# A nanobody against a YcfA-like protein

A histidine stands on a strand of this YcfA-like protein, in a patch it shares with lysines and isoleucines. Beside the patch runs a helix bearing serine, glutamate and glutamine. Every structure here is predicted, and every verdict on binding is computed from those structures rather than measured.

Target sequence: MGSKYPVLTPEEIIKLLEKFGFEKVSQKGSHVKYKKIGNPSRIVIIPMHKEIAKGTFKSILEQASIKLDDFLAQL

Starting nanobody: QVQLVESGGGLVQAGGSLRLSCAASGRTSAINAVGWFRQAPGKEREFVAAIRLSGGSTYYADSVKGRFTISRDNAKNTVYLQMNSLKPEDTAVYYCAALLADADVSDDEWYQYWGQGTQVTVSS

Backbone model:
Amino acid sequence: MGSKYPVLTPEEIIKLLEKFGFEKVSQKGSHVKYKKIGNPSRIVIIPMHKEIAKGTFKSILEQASIKLDDFLAQL
Amino acid sequence: QVQLVESGGGLVQAGGSLRLSCAASGRTSAINAVGWFRQAPGKEREFVAAIRLSGGSTYYADSVKGRFTISRDNAKNTVYLQMNSLKPEDTAVYYCAALLADADVSDDEWYQYWGQGTQVTVSS
Repeated sequence: MGSKYPVLTPEEIIKLLEKFGFEKVSQKGSHVKYKKIGNPSRIVIIPMHKEIAKGTFKSILEQASIKLDDFLAQL
Repeated sequence: QVQLVESGGGLVQAGGSLRLSCAASGRTSAINAVGWFRQAPGKEREFVAAIRLSGGSTYYADSVKGRFTISRDNAKNTVYLQMNSLKPEDTAVYYCAALLADADVSDDEWYQYWGQGTQVTVSS
């Protein structure tokens, strides 16, 4: 169940999120907000650091309601 | 997904106290912080207080410092807002909200899940 989280840049994560239908809606400071319209809509906040720590990556997937395996399958 | 339910609102005289509760359910392990916001009729929603669940750091708006205390009970997945020395200007609908990202706890734009709100009315 729990699987290894690769070290990805925020840009790599964003490109994958876009494949799942997320679009940028705002940016403030070092954080960007992505949204997938739905019922309910899903909101994901991505810190624009050089690399996304494992815990942050896990948090992004939880915000997006995307399973790690499904997300990585789009690489 | 996370569900939040507020309780504890009501009518109280100025100088009195109330304790609000925010019960969280669902994927609560994903929550970075829980915040309280309030909105009075005709006004913008404003930050009241927040607690980061890792480390327990607390944050307060200047208007409530020294009067309000935010705390948590990990065993119950519940965050509390103890409101003392209440004033008529504290009258508002109070919302709890969950922040899953590591972002500014005082900025309501970043909070992804919101409760339905509980009315607090402070009479003079």

Numbering is sequential along each chain and follows no antibody scheme. The starting nanobody makes most of its contacts through CDR3. Each mutant is built on the incumbent, the best design so far, and compared with it.

## Between strand and helix

Q: What does p.Ser54Arg/p.Gln112His do?

A: It gives a better predicted binder, which becomes the incumbent. Position 54, in CDR2, has no steady contact before or after. In CDR3, Gln112 lies against target Ile43 and hydrogen-bonds to target Gln63. His112 does both, and also packs on Gln63 and hydrogen-bonds to the Ile43 backbone. A flat, polar ring plausibly suits this spot, though neither change is tested alone.

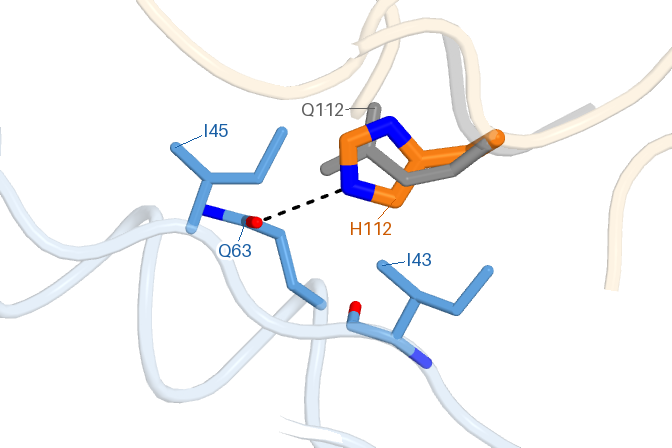
The p.Gln112His change near target Ile43, Ile45 and Gln63, with the old side chain gray, the new one orange and target residues blue. In every panel, a dashed line is a polar contact in that particular model; only those that persist from model to model count as bonds in the text.

Q: How does p.Arg27Phe/p.Leu100Ile fare?

A: It is expected to be a much weaker binder. In the incumbent, Arg27 of CDR1 only grazes target Glu62, while Leu100 of CDR3 rests on target Gln63 and hydrogen-bonds through its backbone to target Ser59. The mutant cannot be placed confidently. Isoleucine branches closer to the backbone and may fit badly, but either change could be responsible.

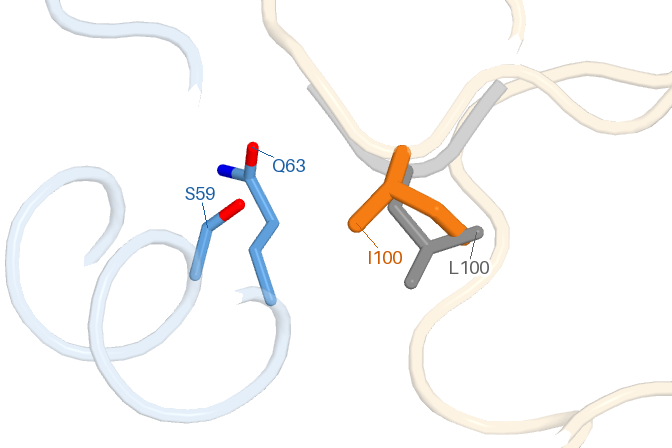
The p.Leu100Ile change, laid onto the incumbent's pose near target Ser59 and Gln63.

## The strand face

Q: What follows from p.Trp110His?

A: A far poorer predicted binder. The incumbent's Trp110, in CDR3, spans target Lys28, His31 and Ile45, whereas histidine reaches only Ile45. Binder Glu109 also loses its hydrogen bond to target Ser26. The smaller ring apparently cannot cover the patch.

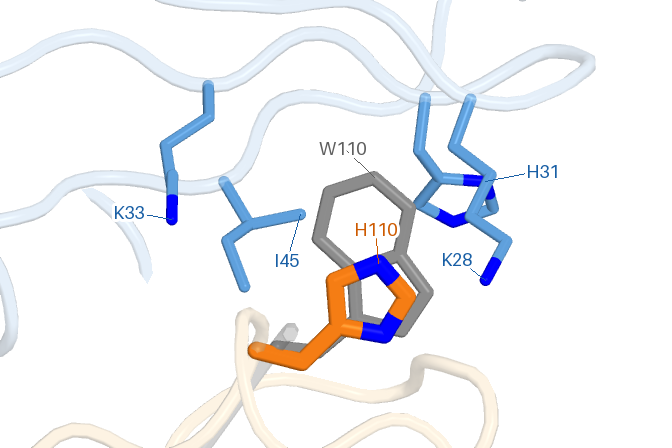
The p.Trp110His change beside target Lys28, His31, Lys33 and Ile45.

Q: And p.Arg27Gly/p.Trp110Met?

A: The pair is expected to reduce affinity. Gly27 has no steady contact, and Met110 keeps target Lys28 and Ile45 but misses His31. Binder Gln1 gains a hydrogen bond to target Arg42, while those from binder Asp102 to His31 and Glu109 to target Ser26 disappear. A flexible chain may replace only part of tryptophan's broad surface.

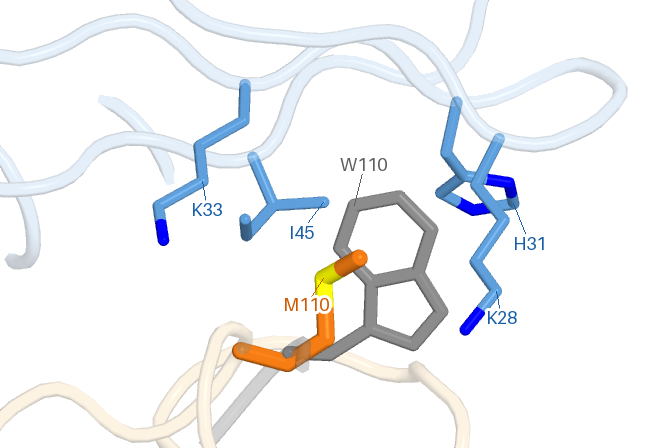
The p.Trp110Met change beside target Lys28, His31, Lys33 and Ile45.

## The helix contact

Q: What happens with p.Leu100Gly?

A: Predicted affinity falls sharply, and no reliable pose emerges. Glycine could still offer a backbone hydrogen bond to target Ser59, but it has no side chain to lay on target Gln63 and may loosen the loop.

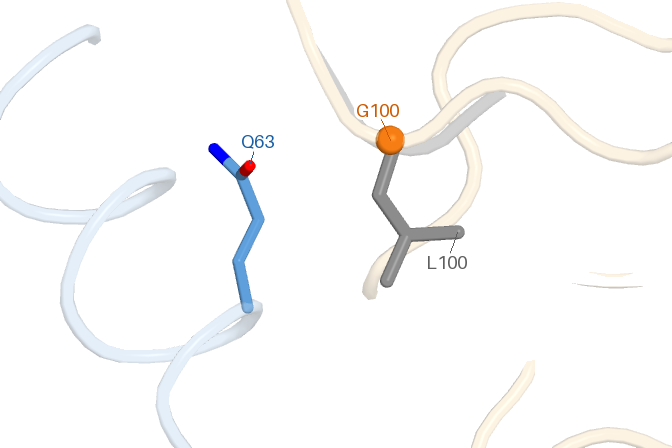
The p.Leu100Gly change, laid onto the incumbent's pose near target Gln63.

Q: What about p.Leu100Thr?

A: This mutant is also a far poorer predicted binder, with an uncertain placement. Threonine is shorter and more polar than leucine, so it probably cannot reproduce the packing on target Gln63.

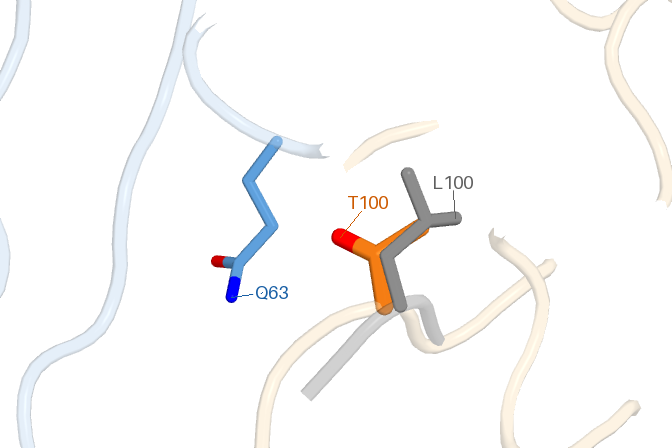
The p.Leu100Thr change, superposed on the incumbent's pose beside target Gln63.

Q: How does p.Leu100His compare?

A: Much weaker binding is expected, again without a dependable pose. Histidine has bulk, but it is flat and polar. Leucine's shape and nonpolar surface both seem to matter against the target helix.

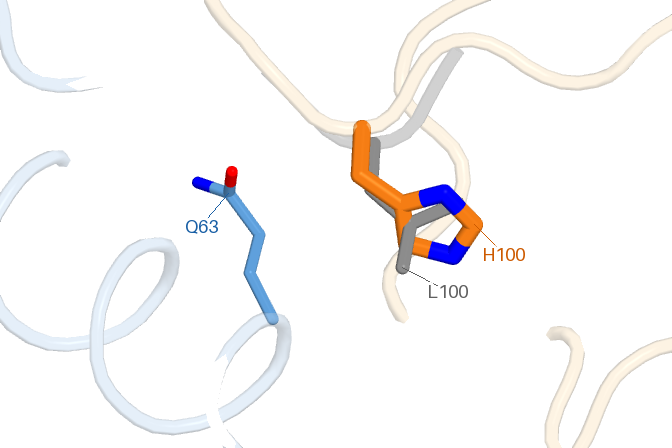
The p.Leu100His change, overlaid on the incumbent's pose near target Gln63.

## Across the CDR3 footprint

Q: What is the effect of p.Arg27Lys/p.Trp110Arg?

A: It is expected to reduce affinity greatly, and the complex is not confidently modelled. Lys27 preserves the charge at a marginal contact. Arg110 would bring positive charge toward target Lys28 and Lys33 in place of an aromatic face, making it the likelier, though unproven, cause.

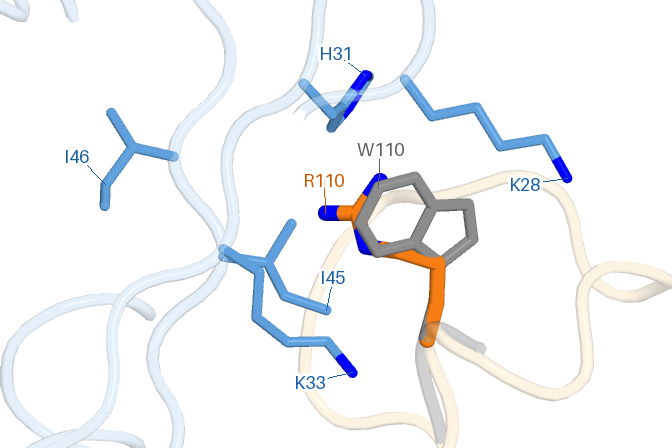
The p.Trp110Arg change, laid onto the incumbent's pose among target Lys28, His31, Lys33, Ile45 and Ile46.

Q: Where does p.Leu100Met/p.His112Gln lead?

A: To a much poorer predicted binder. Met100 still touches target Gln63 but loses the backbone bond to target Ser59. Gln112 returns to its original contacts, giving up the bond to the target Ile43 backbone and the packing on Gln63. The pose shifts, and a new salt bridge from binder Glu109 to target Lys33 does not compensate. The two changes' shares cannot be separated.

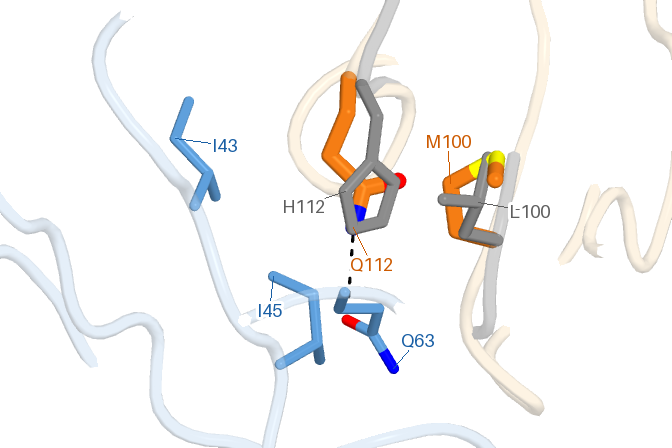
The p.Leu100Met/p.His112Gln changes near target Ile43, Ile45 and Gln63.

Q: How does p.Ala101Lys/p.Trp110Gln do?

A: We expect a far weaker binder, and its position on the target is unresolved. Both original CDR3 residues lie against target Ile45. Lysine would crowd that nonpolar spot with a long, charged chain, and glutamine lacks tryptophan's breadth. Either might suffice.

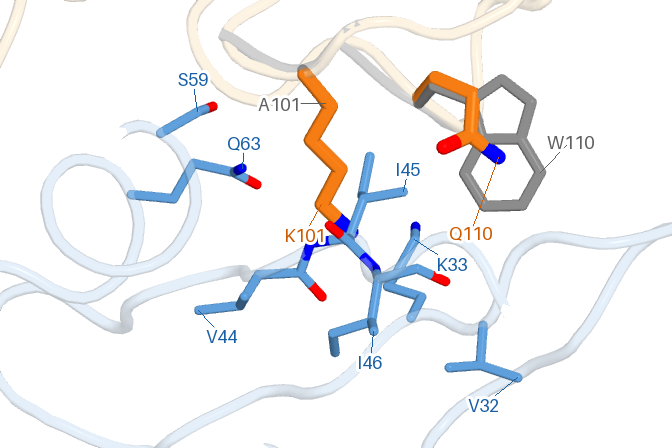
The p.Ala101Lys/p.Trp110Gln changes, laid onto the incumbent's pose near target Lys33, Ile45, Ser59 and Gln63.

Q: What about p.Ala101Glu alone?

A: A large drop in affinity is predicted, with no trustworthy pose. Since both charges tried here fare badly, the likely explanation is that alanine's small methyl group suits target Ile45 better than any long, charged chain.

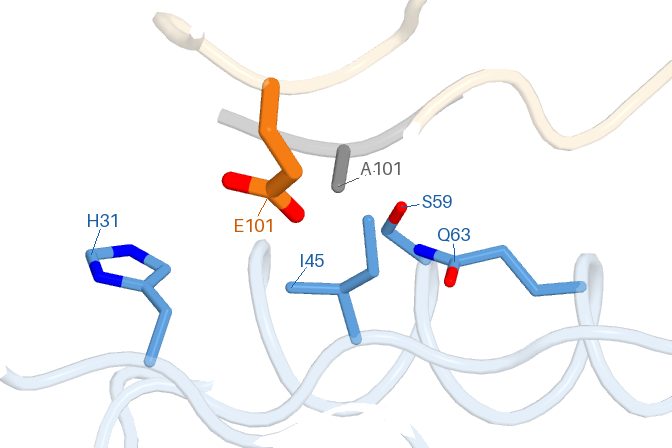
The p.Ala101Glu change near target His31, Ile45, Ser59 and Gln63.

## Around the target's histidine and lysines

Q: What comes of p.Ala103Val/p.Glu109Gln?

A: These CDR3 changes are expected to enhance affinity, and both pass into the new incumbent. Ala103 only brushes target His31, while the larger Val103 packs on it and on target Ile45. Gln109 keeps the backbone bond to target Lys33 but drops the bond to target Ser26, and binder Asp102 loses its bond to His31. Added nonpolar contact may outweigh those losses, although neither change is isolated.

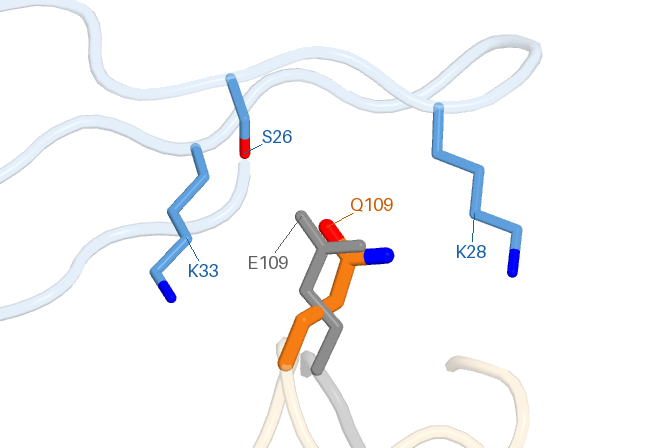
The p.Glu109Gln change beside target Ser26, Lys28 and Lys33.

Q: What does p.Asp107Tyr do?

A: It is expected to make a stronger binder and is carried forward. In CDR3, Asp107's salt bridge to target Lys28 gives way to tyrosine packing on that lysine, while binder Val103 and His112 lose contact with target Ile45. Lysine has a long hydrocarbon stem, and covering it with a ring may be worth more than a charge pair that competes with water.

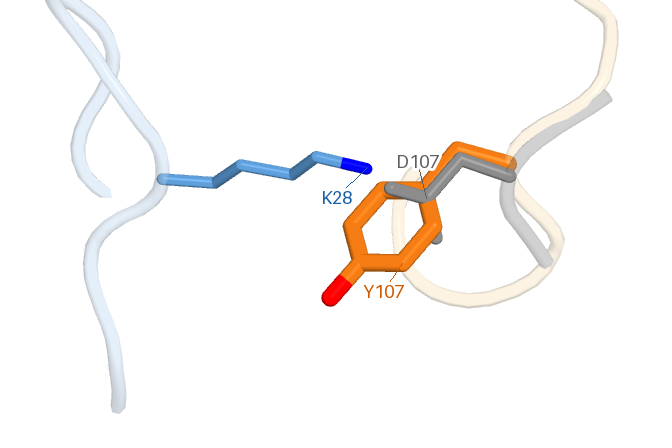
The p.Asp107Tyr change beside target Lys28.

Q: And p.Trp110Tyr?

A: The result is a far poorer predicted binder that finds no convincing pose. Aromatic character alone seems insufficient: bridging target Lys28, His31 and Ile45 probably takes tryptophan's fused rings.

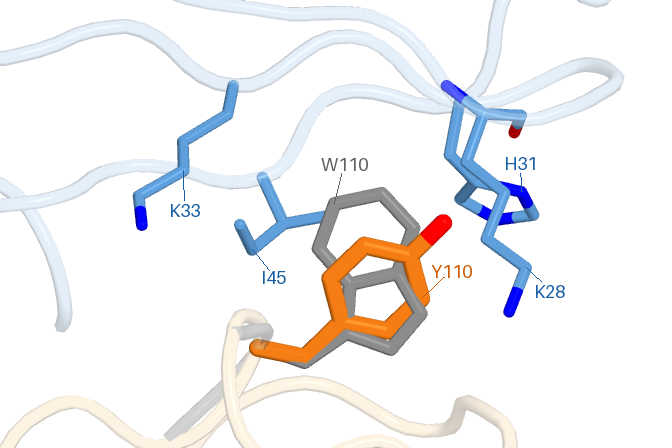
The p.Trp110Tyr change, laid onto the incumbent's pose beside target Lys28, His31, Lys33 and Ile45.

## The periphery and the strand edge

Q: How does p.Leu53Trp fare?

A: Predicted binding is about the same, so the incumbent stays. Neither side chain at this CDR2 position touches the target steadily, which may explain why the extra bulk matters so little.

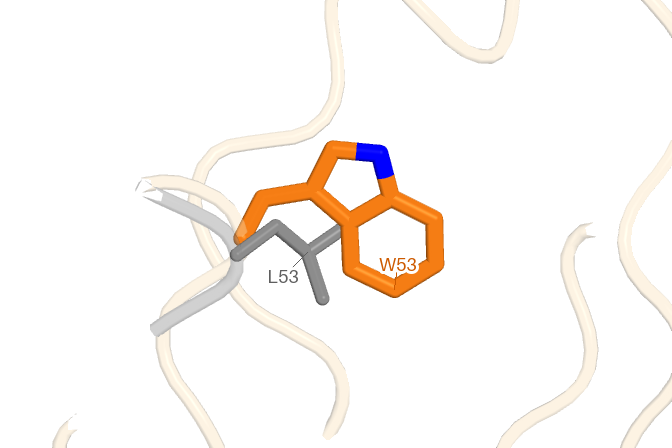
The p.Leu53Trp change, with no target residue close enough to be drawn.

Q: What follows from p.Arg27Ser/p.Gln109Asp?

A: Expected affinity is essentially unchanged, and neither change is kept. Position 27 has no steady contact either way. Asp109 retains the backbone bond to target Lys33 and adds a salt bridge to it, while binder Gln1 trades packing on target Pro40 for a hydrogen bond to target Ser65. The new charge pair brings no evident net gain.

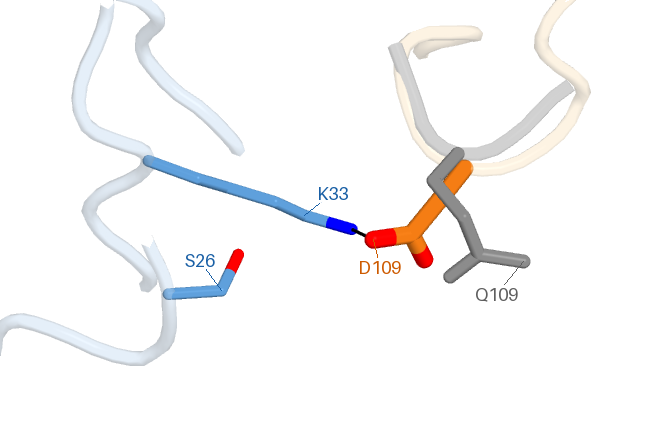
The p.Gln109Asp change beside target Ser26 and Lys33.

## What the target asks of a binder

The best design carries p.Ser54Arg/p.Ala103Val/p.Asp107Tyr/p.Glu109Gln/p.Gln112His. It is a far better predicted binder than the start, with a confidently modelled interface.

Final nanobody: QVQLVESGGGLVQAGGSLRLSCAASGRTSAINAVGWFRQAPGKEREFVAAIRLRGGSTYYADSVKGRFTISRDNAKNTVYLQMNSLKPEDTAVYYCAALLADVDVSYDQWYHYWGQGTQVTVSS

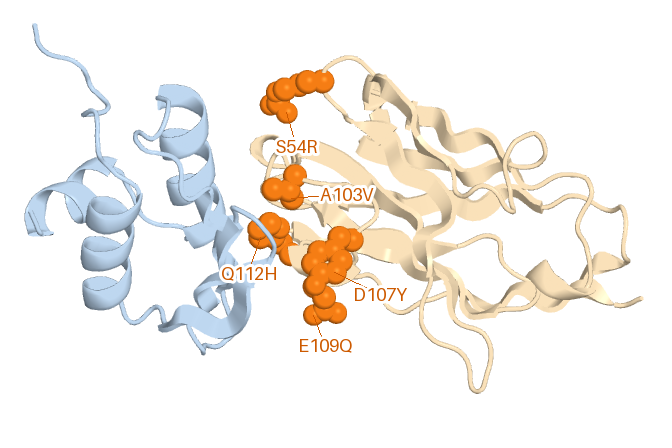
The final complex, with the target pale blue, the binder pale orange and side chains that differ from the start as orange spheres.

The predictions favor a CDR3 built around Trp110, covering target Lys28, His31 and Ile45, and Leu100, meeting the helix at Ser59 and Gln63. Every mutant that replaces either fares worse. They also favor small, nonpolar Ala101 against target Ile45 and aromatic Tyr107 over target Lys28.

Val103 on target His31 and His112 between target Ile43 and Gln63 are favored with less certainty, since each arrives with another change. Position 109 keeps its backbone bond to target Lys33 as glutamate, glutamine or aspartate.

The modelled results argue against shrinking the tryptophan, reshaping the leucine or putting a long, charged chain at position 101. Despite its lysines, this surface appears to reward close packing more than salt bridges.